Scientist: The target is the general stress protein FMN-binding split barrel domain-containing protein from Pseudomonadota.

Target sequence: MSTTNASAQAAALADKIRTMRFAMFTTVDAHGHLISHPMTNQDTDEQGGLWFYTSIHTPLWQNIVLQPEVNVSFAQPDDSLYVSISGTAERVVDRERIRALWNPMVQAWFPHGPDDEHVVLVRVAPHSAEYWDSNDSKMVRLFQMAKAAVTGSTPDVDPGEHGTIKLEEGQSGRV

Starting minibinder sequence: SLDPDEELFELYGVSRKEVIDKLRKLAKSDDPEDKEAYAVVVEYFEMYLGPDNPLLKEIKKLAQ

Computed backbone of the complex, before any changes:
Amino acid sequence: MSTTNASAQAAALADKIRTMRFAMFTTVDAHGHLISHPMTNQDTDEQGGLWFYTSIHTPLWQNIVLQPEVNVSFAQPDDSLYVSISGTAERVVDRERIRALWNPMVQAWFPHGPDDEHVVLVRVAPHSAEYWDSNDSKMVRLFQMAKAAVTGSTPDVDPGEHGTIKLEEGQSGRV
Amino acid sequence: SLDPDEELFELYGVSRKEVIDKLRKLAKSDDPEDKEAYAVVVEYFEMYLGPDNPLLKEIKKLAQ
């Protein structure tokens, strides 16, 4: 097995969500309640990271500052496709990256451009994911990414991905 | 409290006019990426404001 399961699992995740425009982004507020807000996924990177723009003033961003563990879920009922991703959110301050993901939809929300002080670019580093896809005629469960899985005991031979997918963590250390 | 569309604009630090002007440009564009951007924003407004909201109706008219 020459391919890392993390990279293949990130690509599989990206394929499942590629056409799903909106996610429910769930954060923990100052009272410890789970609060969800619709967000537009701007990109899914090679490590399975999910990218979002928001405003510095939103409750979503304020909640991330207090507690960065989040859940991002997608639903496409017409295809019976549902995805749940747990991960850690962090602000990306790299101006090159902020400009690289900029597009006309984002420009409509931030008419003053990518240097607008209200702009916050957030990356969610996934550490587990699950999806349900009726087109596969079965439920597929994704589990938490084990960073040491390079030598892991899970022989996830991928002639047809179904069952557990491990994603890389976007933080230090292992779960 | 504020009506929902004014609250949304305040959170993003933008004016209604600026957003409408940008959406009008997207709606009139022949660029497929701009057309998609317009559609995404309209869908977001519909979810946030509801199907009967006057601002949403104004936005949808931009595409003619």
């Amino acid at each position: 097995m020459s391919t890392t399961n993390a990279s293949a699992q990130a690509a599989a995740l990206a394929d499942k969500i590629r056409t799903m425009r909106f996610a429910m982004f769930t954060t923990v507020d100052a009272h410890g309640h789970l609060i969800s807000h619709p967000m537009t996924n701007q990109d899914t990177d090679e490590q399975g990271g999910l990218w979002f723009y928001t405003s510095i003033h939103t409750p979503l961003w304020q909640n991330i500052v207090l507690q960065p563990e989040v859940n991002v879920s997608f639903a496409q009922p017409d295809d019976s496709l549902y995805v749940s991703i747990s991960g850690t959110a962090e602000r990306v301050v790299d101006r090159e990256r902020i400009r690289a993901l900029w597009n006309p939809m984002v420009q409509a929300w931030f008419p003053h451009g990518p240097d607008d002080e209200h702009v916050v670019l957030v990356r969610v580093a996934p550490h587990s994911a699950e999806y349900w896809d009726s087109n596969d005629s079965k439920m597929v469960r994704l589990f938490q990414m084990a960073k040491a899985a390079v030598t892991g005991s899970t022989p996830d031979v991928d002639p047809g991905e179904h069952g557990t997918i491990k994603l890389e963590e976007g933080q230090s250390g292992r779960v | 409290s504020l009506d929902p569309d004014e609250e949304l604009f305040e959170l993003y630090g933008v004016s209604r006019k600026e957003v409408i002007d940008k959406l009008r440009k997207l709606a009139k564009s022949d660029d497929p990426e701009d057309k998609e951007a317009y559609a995404v924003v309209v869908e977001y407004f519909e979810m946030y404001l509801g199907p009967d909201n006057p601002l949403l109706k104004e936005i949808k008219k931009l595409a003619q």

Colleague: All structures and binding effects here are computed predictions that only experiments could confirm.

Scientist: What does L11Q/V19F/K22R do to the binder?

Colleague: Binder L11 makes a backbone hydrogen bond to target S55, V19 grazes target A108, and K22 lies against target A108 and P111. Computed binding goes up sharply, making this variant the incumbent, the best design so far. Q11 keeps the bond and adds target T58, F19 packs against target A108 and W109, and R22 keeps the lysine's partners. The added packing probably helps, though no mutation can be credited individually.

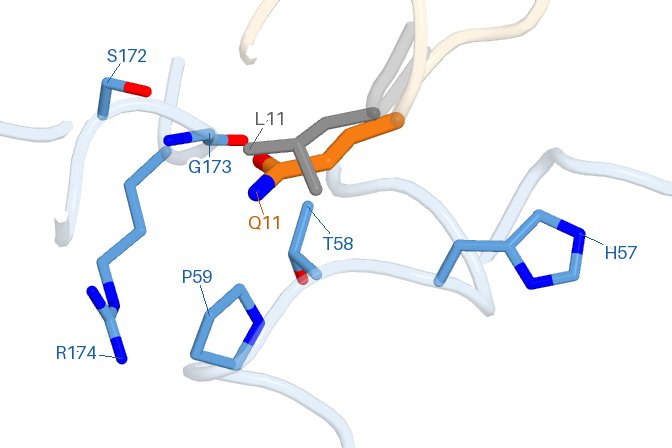
L11Q near target H57, T58 and P59, with the old side chain gray, the new one orange and target residues blue. Only one of the repeated predictions is pictured each time, with dashes for its possible hydrogen bonds; the text follows the consensus of the predictions, so the two can differ.

Scientist: How about F19W/R22T/V40F on that incumbent?

Colleague: Binder F19 and R22 together cover target A108, W109 and P111, while V40 meets target R21, F22 and M105. The variant scores far below the incumbent. W19 hydrogen-bonds to the target's A108 backbone and reaches P111 but leaves W109. T22 retains only target P111, and F40 keeps the valine's partners. Lost packing against target W109 or crowding at binder position 40 could be responsible.

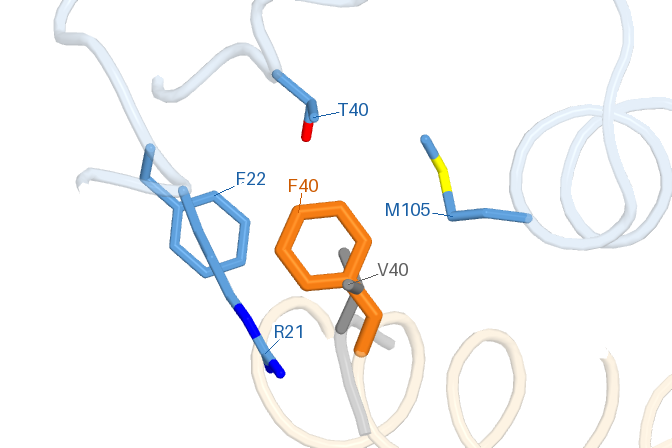
V40F beside target R21, F22, T40 and M105.

Scientist: And Y12F/M47V?

Colleague: Binder Y12 sits among target T54, S55, T58, W109 and F110, and M47 rests on target F22. Computed binding goes down steeply, and no reliable bound arrangement emerges. Removing the tyrosine hydroxyl or shortening residue 47 may matter, but the two effects cannot be separated.

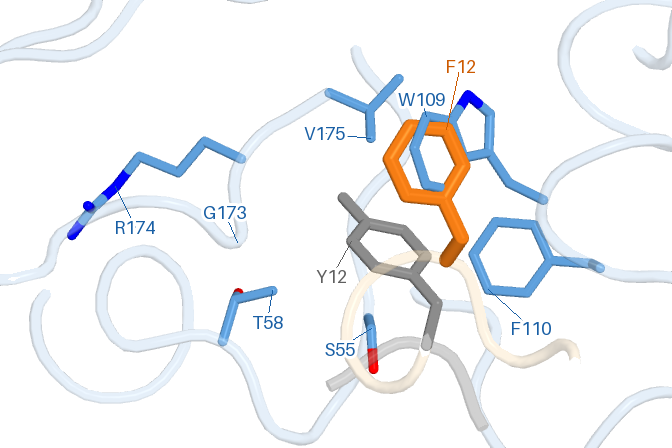
Y12F laid onto the earlier design's pose, near target S55, T58, W109 and F110.

Scientist: What happens with P4V/L26I?

Colleague: P4, in the binder's first helix, has no lasting target contact, while L26, in the second, touches target P104. The variant scores about level with the incumbent, which stays. V4 also lacks a steady partner and I26 only brushes target P104, so slightly looser packing there seems tolerable.

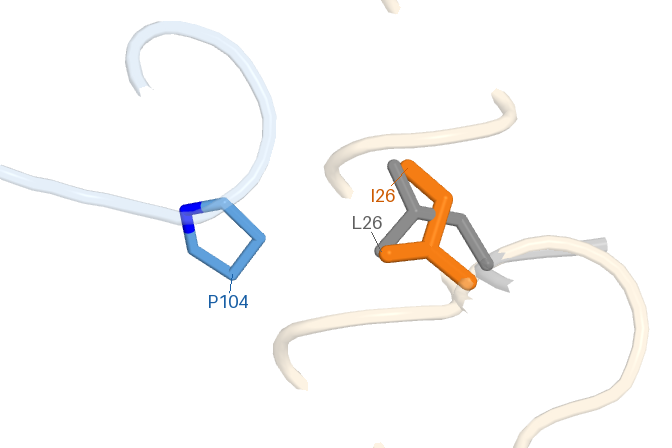
L26I beside target P104.

Scientist: What about Y48R alone?

Colleague: Y48, in the binder's third helix, only skims target P38. This variant scores above the incumbent and replaces it. R48 makes no steady target contact, although binder Q11 now reaches target H57. The contacts do not clearly explain the gain.

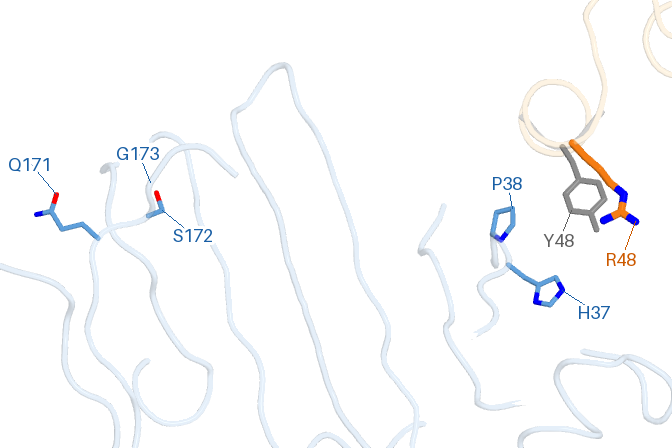
Y48R near target H37, P38 and Q171.

Scientist: How does F45I/M47I fare?

Colleague: In the same helix, binder F45 leans on target W109, and M47 on target F22 and P38. Computed binding goes up, and both mutations are carried forward. The isoleucines keep those partners. Binder V41 gains target M105 and R48 gains target P38, while binder F9 loses target W109 and Q11 loses target H57. Compact, branched side chains may seat this helix better on the hydrophobic surface.

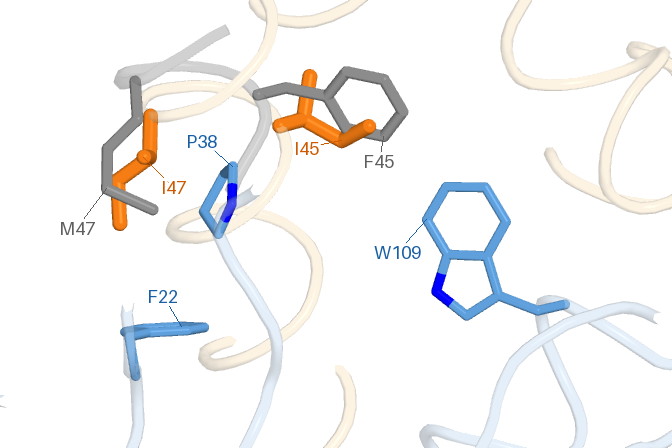
F45I/M47I with target F22, P38 and W109.

Scientist: What comes of Y12F/R22I/I45L?

Colleague: Binder Y12 contacts target S55, T58, W109 and F110, R22 lies along target Q107 and A108, and I45 touches target W109. The result scores far below the incumbent and cannot be placed on the target with confidence. Y12F has now appeared in two large losses, which casts suspicion on removing the hydroxyl without isolating it.

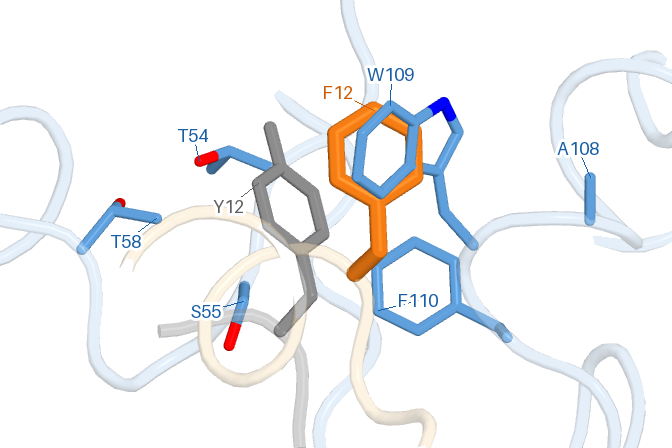
Y12F overlaid on the earlier design's pose, with target T54, S55, T58, W109 and F110.

Scientist: And E33W/Y44I?

Colleague: Both sit in the binder's third helix, E33 against target P104 and Y44 against target F22, P38 and W109. Computed binding goes down a long way, leaving no dependable model of the complex. Isoleucine may be too short to span the tyrosine's partners, or tryptophan too bulky beside target P104.

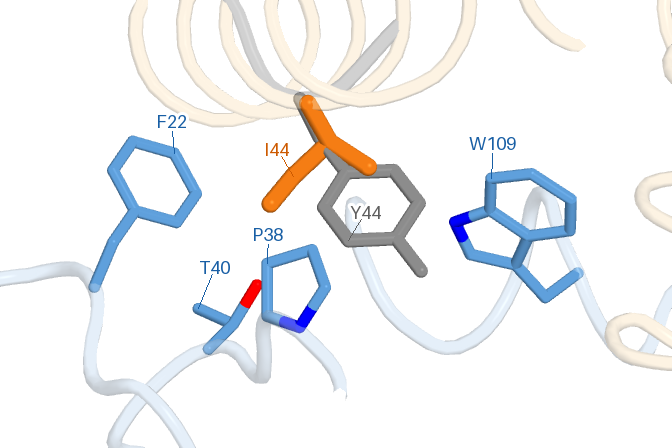
Y44I placed in the earlier design's pose, near target F22, P38, T40 and W109.

Scientist: What about E33S/Y44F at those positions?

Colleague: The starting contacts are the same: target P104 for E33, and target F22, P38 and W109 for Y44. This one scores below the incumbent. S33 has no steady partner, while F44 keeps the tyrosine's neighbours. The cost could come from the lost contact or the missing hydroxyl.

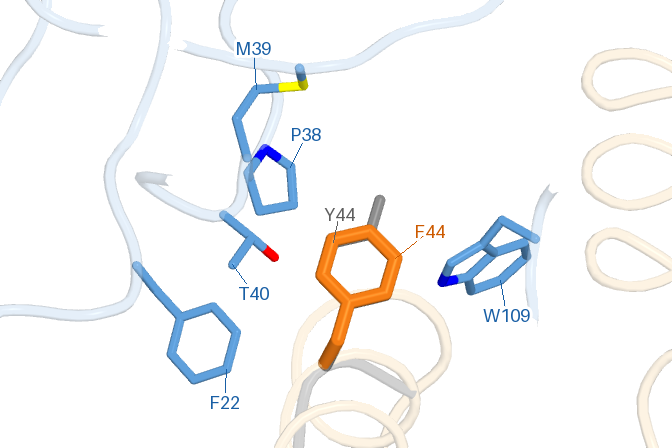
Y44F among target F22, P38, T40 and W109.

Scientist: What does N53D do?

Colleague: N53 lies in a binder loop with no persistent target contact. Computed binding is essentially unchanged, so the incumbent stays. D53 finds no partner either, which probably explains why the added charge matters little.

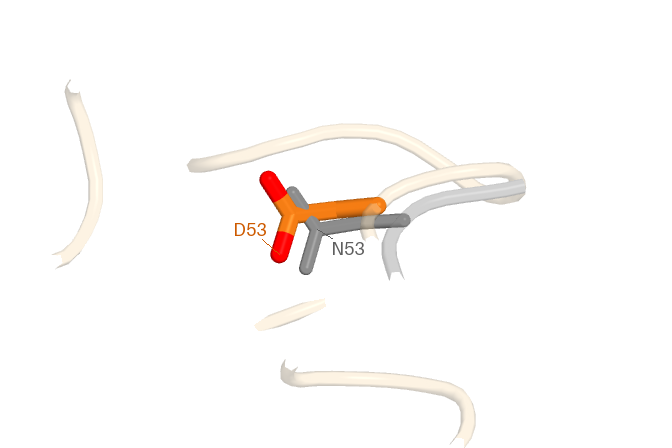
N53D, with no target residue close enough to draw.

Scientist: How does E18R/R22H/E36D compare?

Colleague: Binder E18 touches target P111, R22 meets target Q107 and A108, and E36 forms a salt bridge with target R21. The variant scores about even with the incumbent and is not kept. Those contacts all survive, and hydrogen bonds appear from R18 to target H112 and from H22 to the target's P104 backbone. Such bonds may only repay the cost of displacing water.

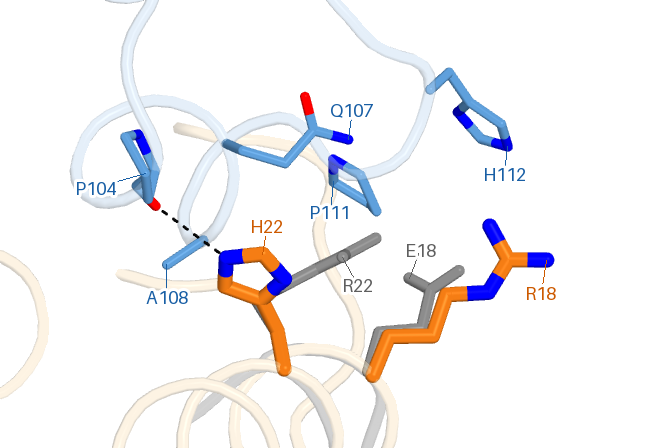
E18R/R22H with target P104, Q107, A108, P111 and H112.

Scientist: And E18P/E43M/Y44F?

Colleague: Binder E18 rests on target P111, E43 on target F22, and Y44 on target F22, P38 and W109. Computed binding goes down heavily. P18 loses its contact, M43 keeps target F22, and F44 lets go of target P38. Binder V14 and L26 also lose contacts, and R22 shifts from target Q107 toward P111. Proline lacks a backbone amide hydrogen and may disturb the second helix, though the other mutations could contribute.

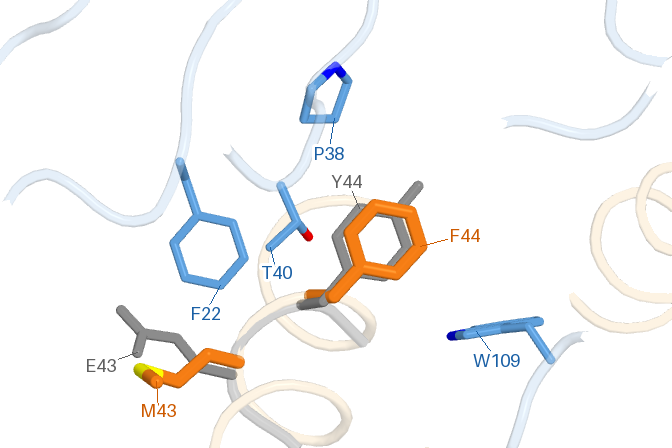
E43M/Y44F beside target F22, P38, T40 and W109.

Scientist: What happens with E18L/L23D/E33D?

Colleague: Binder E18 and E33 touch target P111 and P104 respectively, while L23 just reaches target A108. It scores far below the incumbent. L18 and D23 keep similar contacts, D33 only grazes target P104, and binder R22 loses target Q107. These small shifts hardly explain the drop. Aspartate is a poor helix former, and a charge replacing leucine may unsettle the binder's own fold.

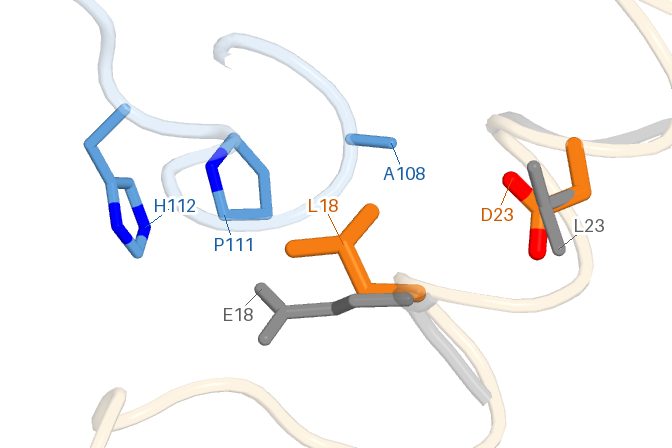
E18L/L23D near target A108, P111 and H112.

Scientist: How about E18A/E43V/Y44V?

Colleague: In the incumbent, E18 meets target P111, E43 meets target F22, and Y44 spans target F22, P38 and W109. Computed binding goes far down, and the binder's placement becomes uncertain. Valine probably cannot fill the tyrosine's space, and adjacent valines may weaken the helix.

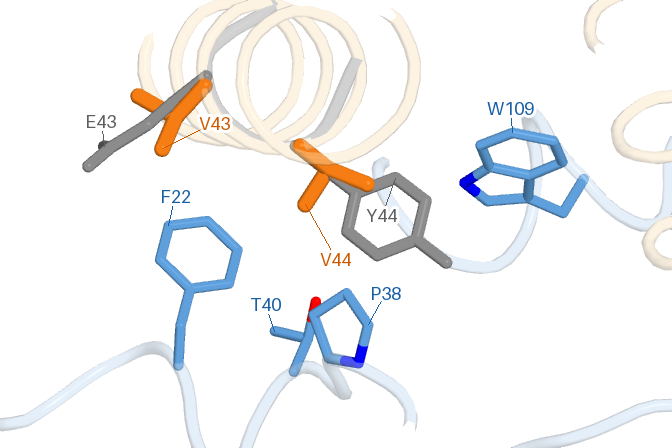
E43V/Y44V superimposed on the earlier design's pose, with target F22, P38 and W109.

Scientist: What does I47E do by itself?

Colleague: Binder I47 nestles against target F22 and P38. With this single mutation the design scores far below the incumbent, and no trustworthy complex is predicted. Those nonpolar rings offer a carboxylate little in exchange for its water, so the position likely needs a hydrophobic side chain.

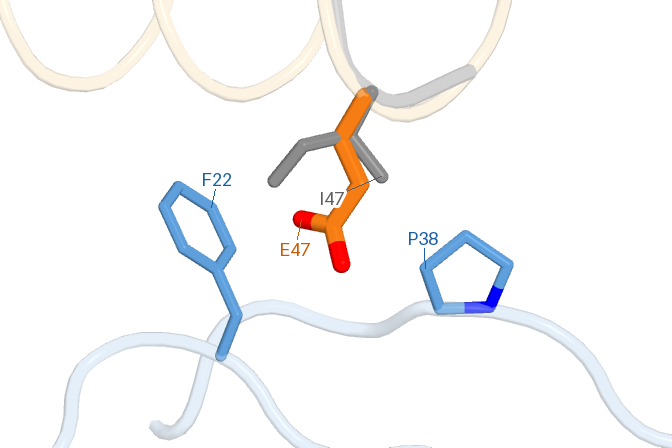
I47E laid onto the earlier design's pose, beside target F22 and P38.

Scientist: And Y12Q?

Colleague: Binder Y12 packs against target S55, T58, W109 and F110. Computed binding goes down. Q12 still touches target W109 and makes a backbone hydrogen bond to target S55, while binder Q11 loses its own. The ring's broad packing seems useful. Yet both variants containing Y12F fall further, so polarity may matter too, unless their other mutations are to blame.

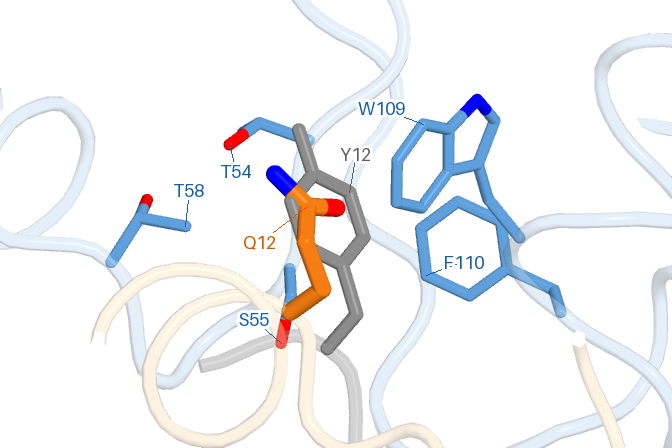
Y12Q among target T54, S55, T58, W109 and F110.

Scientist: What about F19Y/A37I/Y44W?

Colleague: Binder F19 covers target A108 and W109, A37 faces target P104 and M105, and Y44 contacts target F22, P38 and W109. The variant scores far below the incumbent, with no reliable binding geometry. Every mutation adds bulk, so crowding is plausible, though its location is unclear.

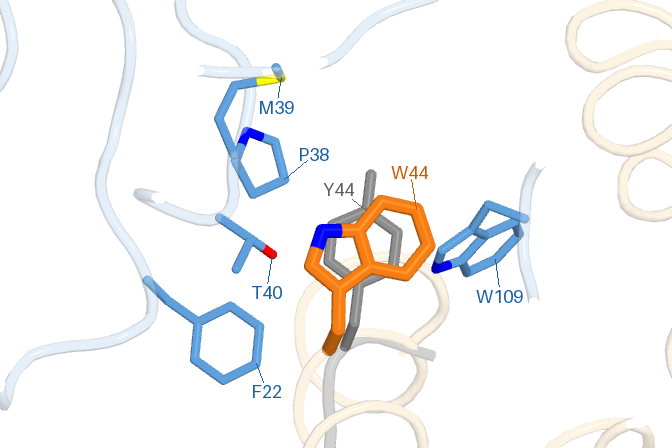
Y44W overlaid on the earlier design's pose, near target F22, P38, T40 and W109.

Scientist: How does F19V/L26A fare?

Colleague: Binder F19 lies on target A108 and W109, and L26 on target P104. Computed binding goes down sharply. V19 keeps target W109 but loses A108, and A26 no longer holds target P104. Binder F9, E18 and R22 pick up contacts, but these apparently cannot replace the second helix's hydrophobic packing.

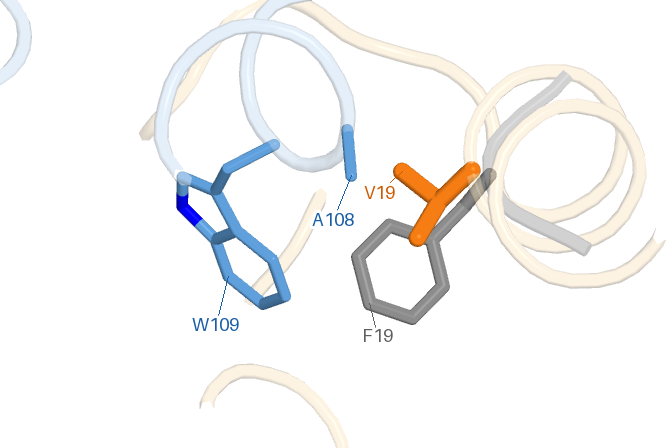
F19V beside target A108 and W109.

Scientist: Which design is best overall?

Colleague: The incumbent carrying L11Q/V19F/K22R/F45I/M47I/Y48R. Its computed binding is far above the start's, and its interface is predicted with confidence.

Final sequence: SLDPDEELFEQYGVSRKEFIDRLRKLAKSDDPEDKEAYAVVVEYIEIRLGPDNPLLKEIKKLAQ

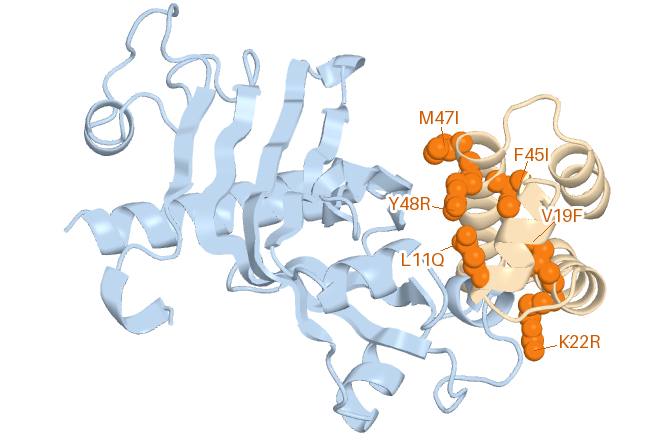
The whole final complex, with the target pale blue, the binder pale orange and side chains that differ from the start as orange spheres.

Scientist: What does this target want from a binder?

Colleague: The predictions favor closely fitted, largely hydrophobic packing around target W109, F22 and P38. On the binder, that means tyrosines at 12 and 44, phenylalanine at 19, and isoleucines at 45 and 47, supported by L8. Binder L26, A37, V40 and V41 cover the patch around target P104 and M105. Polar residues complete the interface: binder Q11 by target S55 and T58, R22 along target Q107 and A108, and an acid at 36 opposite target R21. Arginine is favored over tyrosine at binder position 48.

The clearest things to avoid, from single mutations, are glutamate at binder position 47 and glutamine at 12. Combined mutations argue more tentatively against replacing binder Y44, removing the Y12 hydroxyl, resizing F19, enlarging A37 or V40, or introducing proline at 18 or aspartate at 23. Extra hydrogen bonds do not necessarily raise predicted binding, so preserving the packing comes first.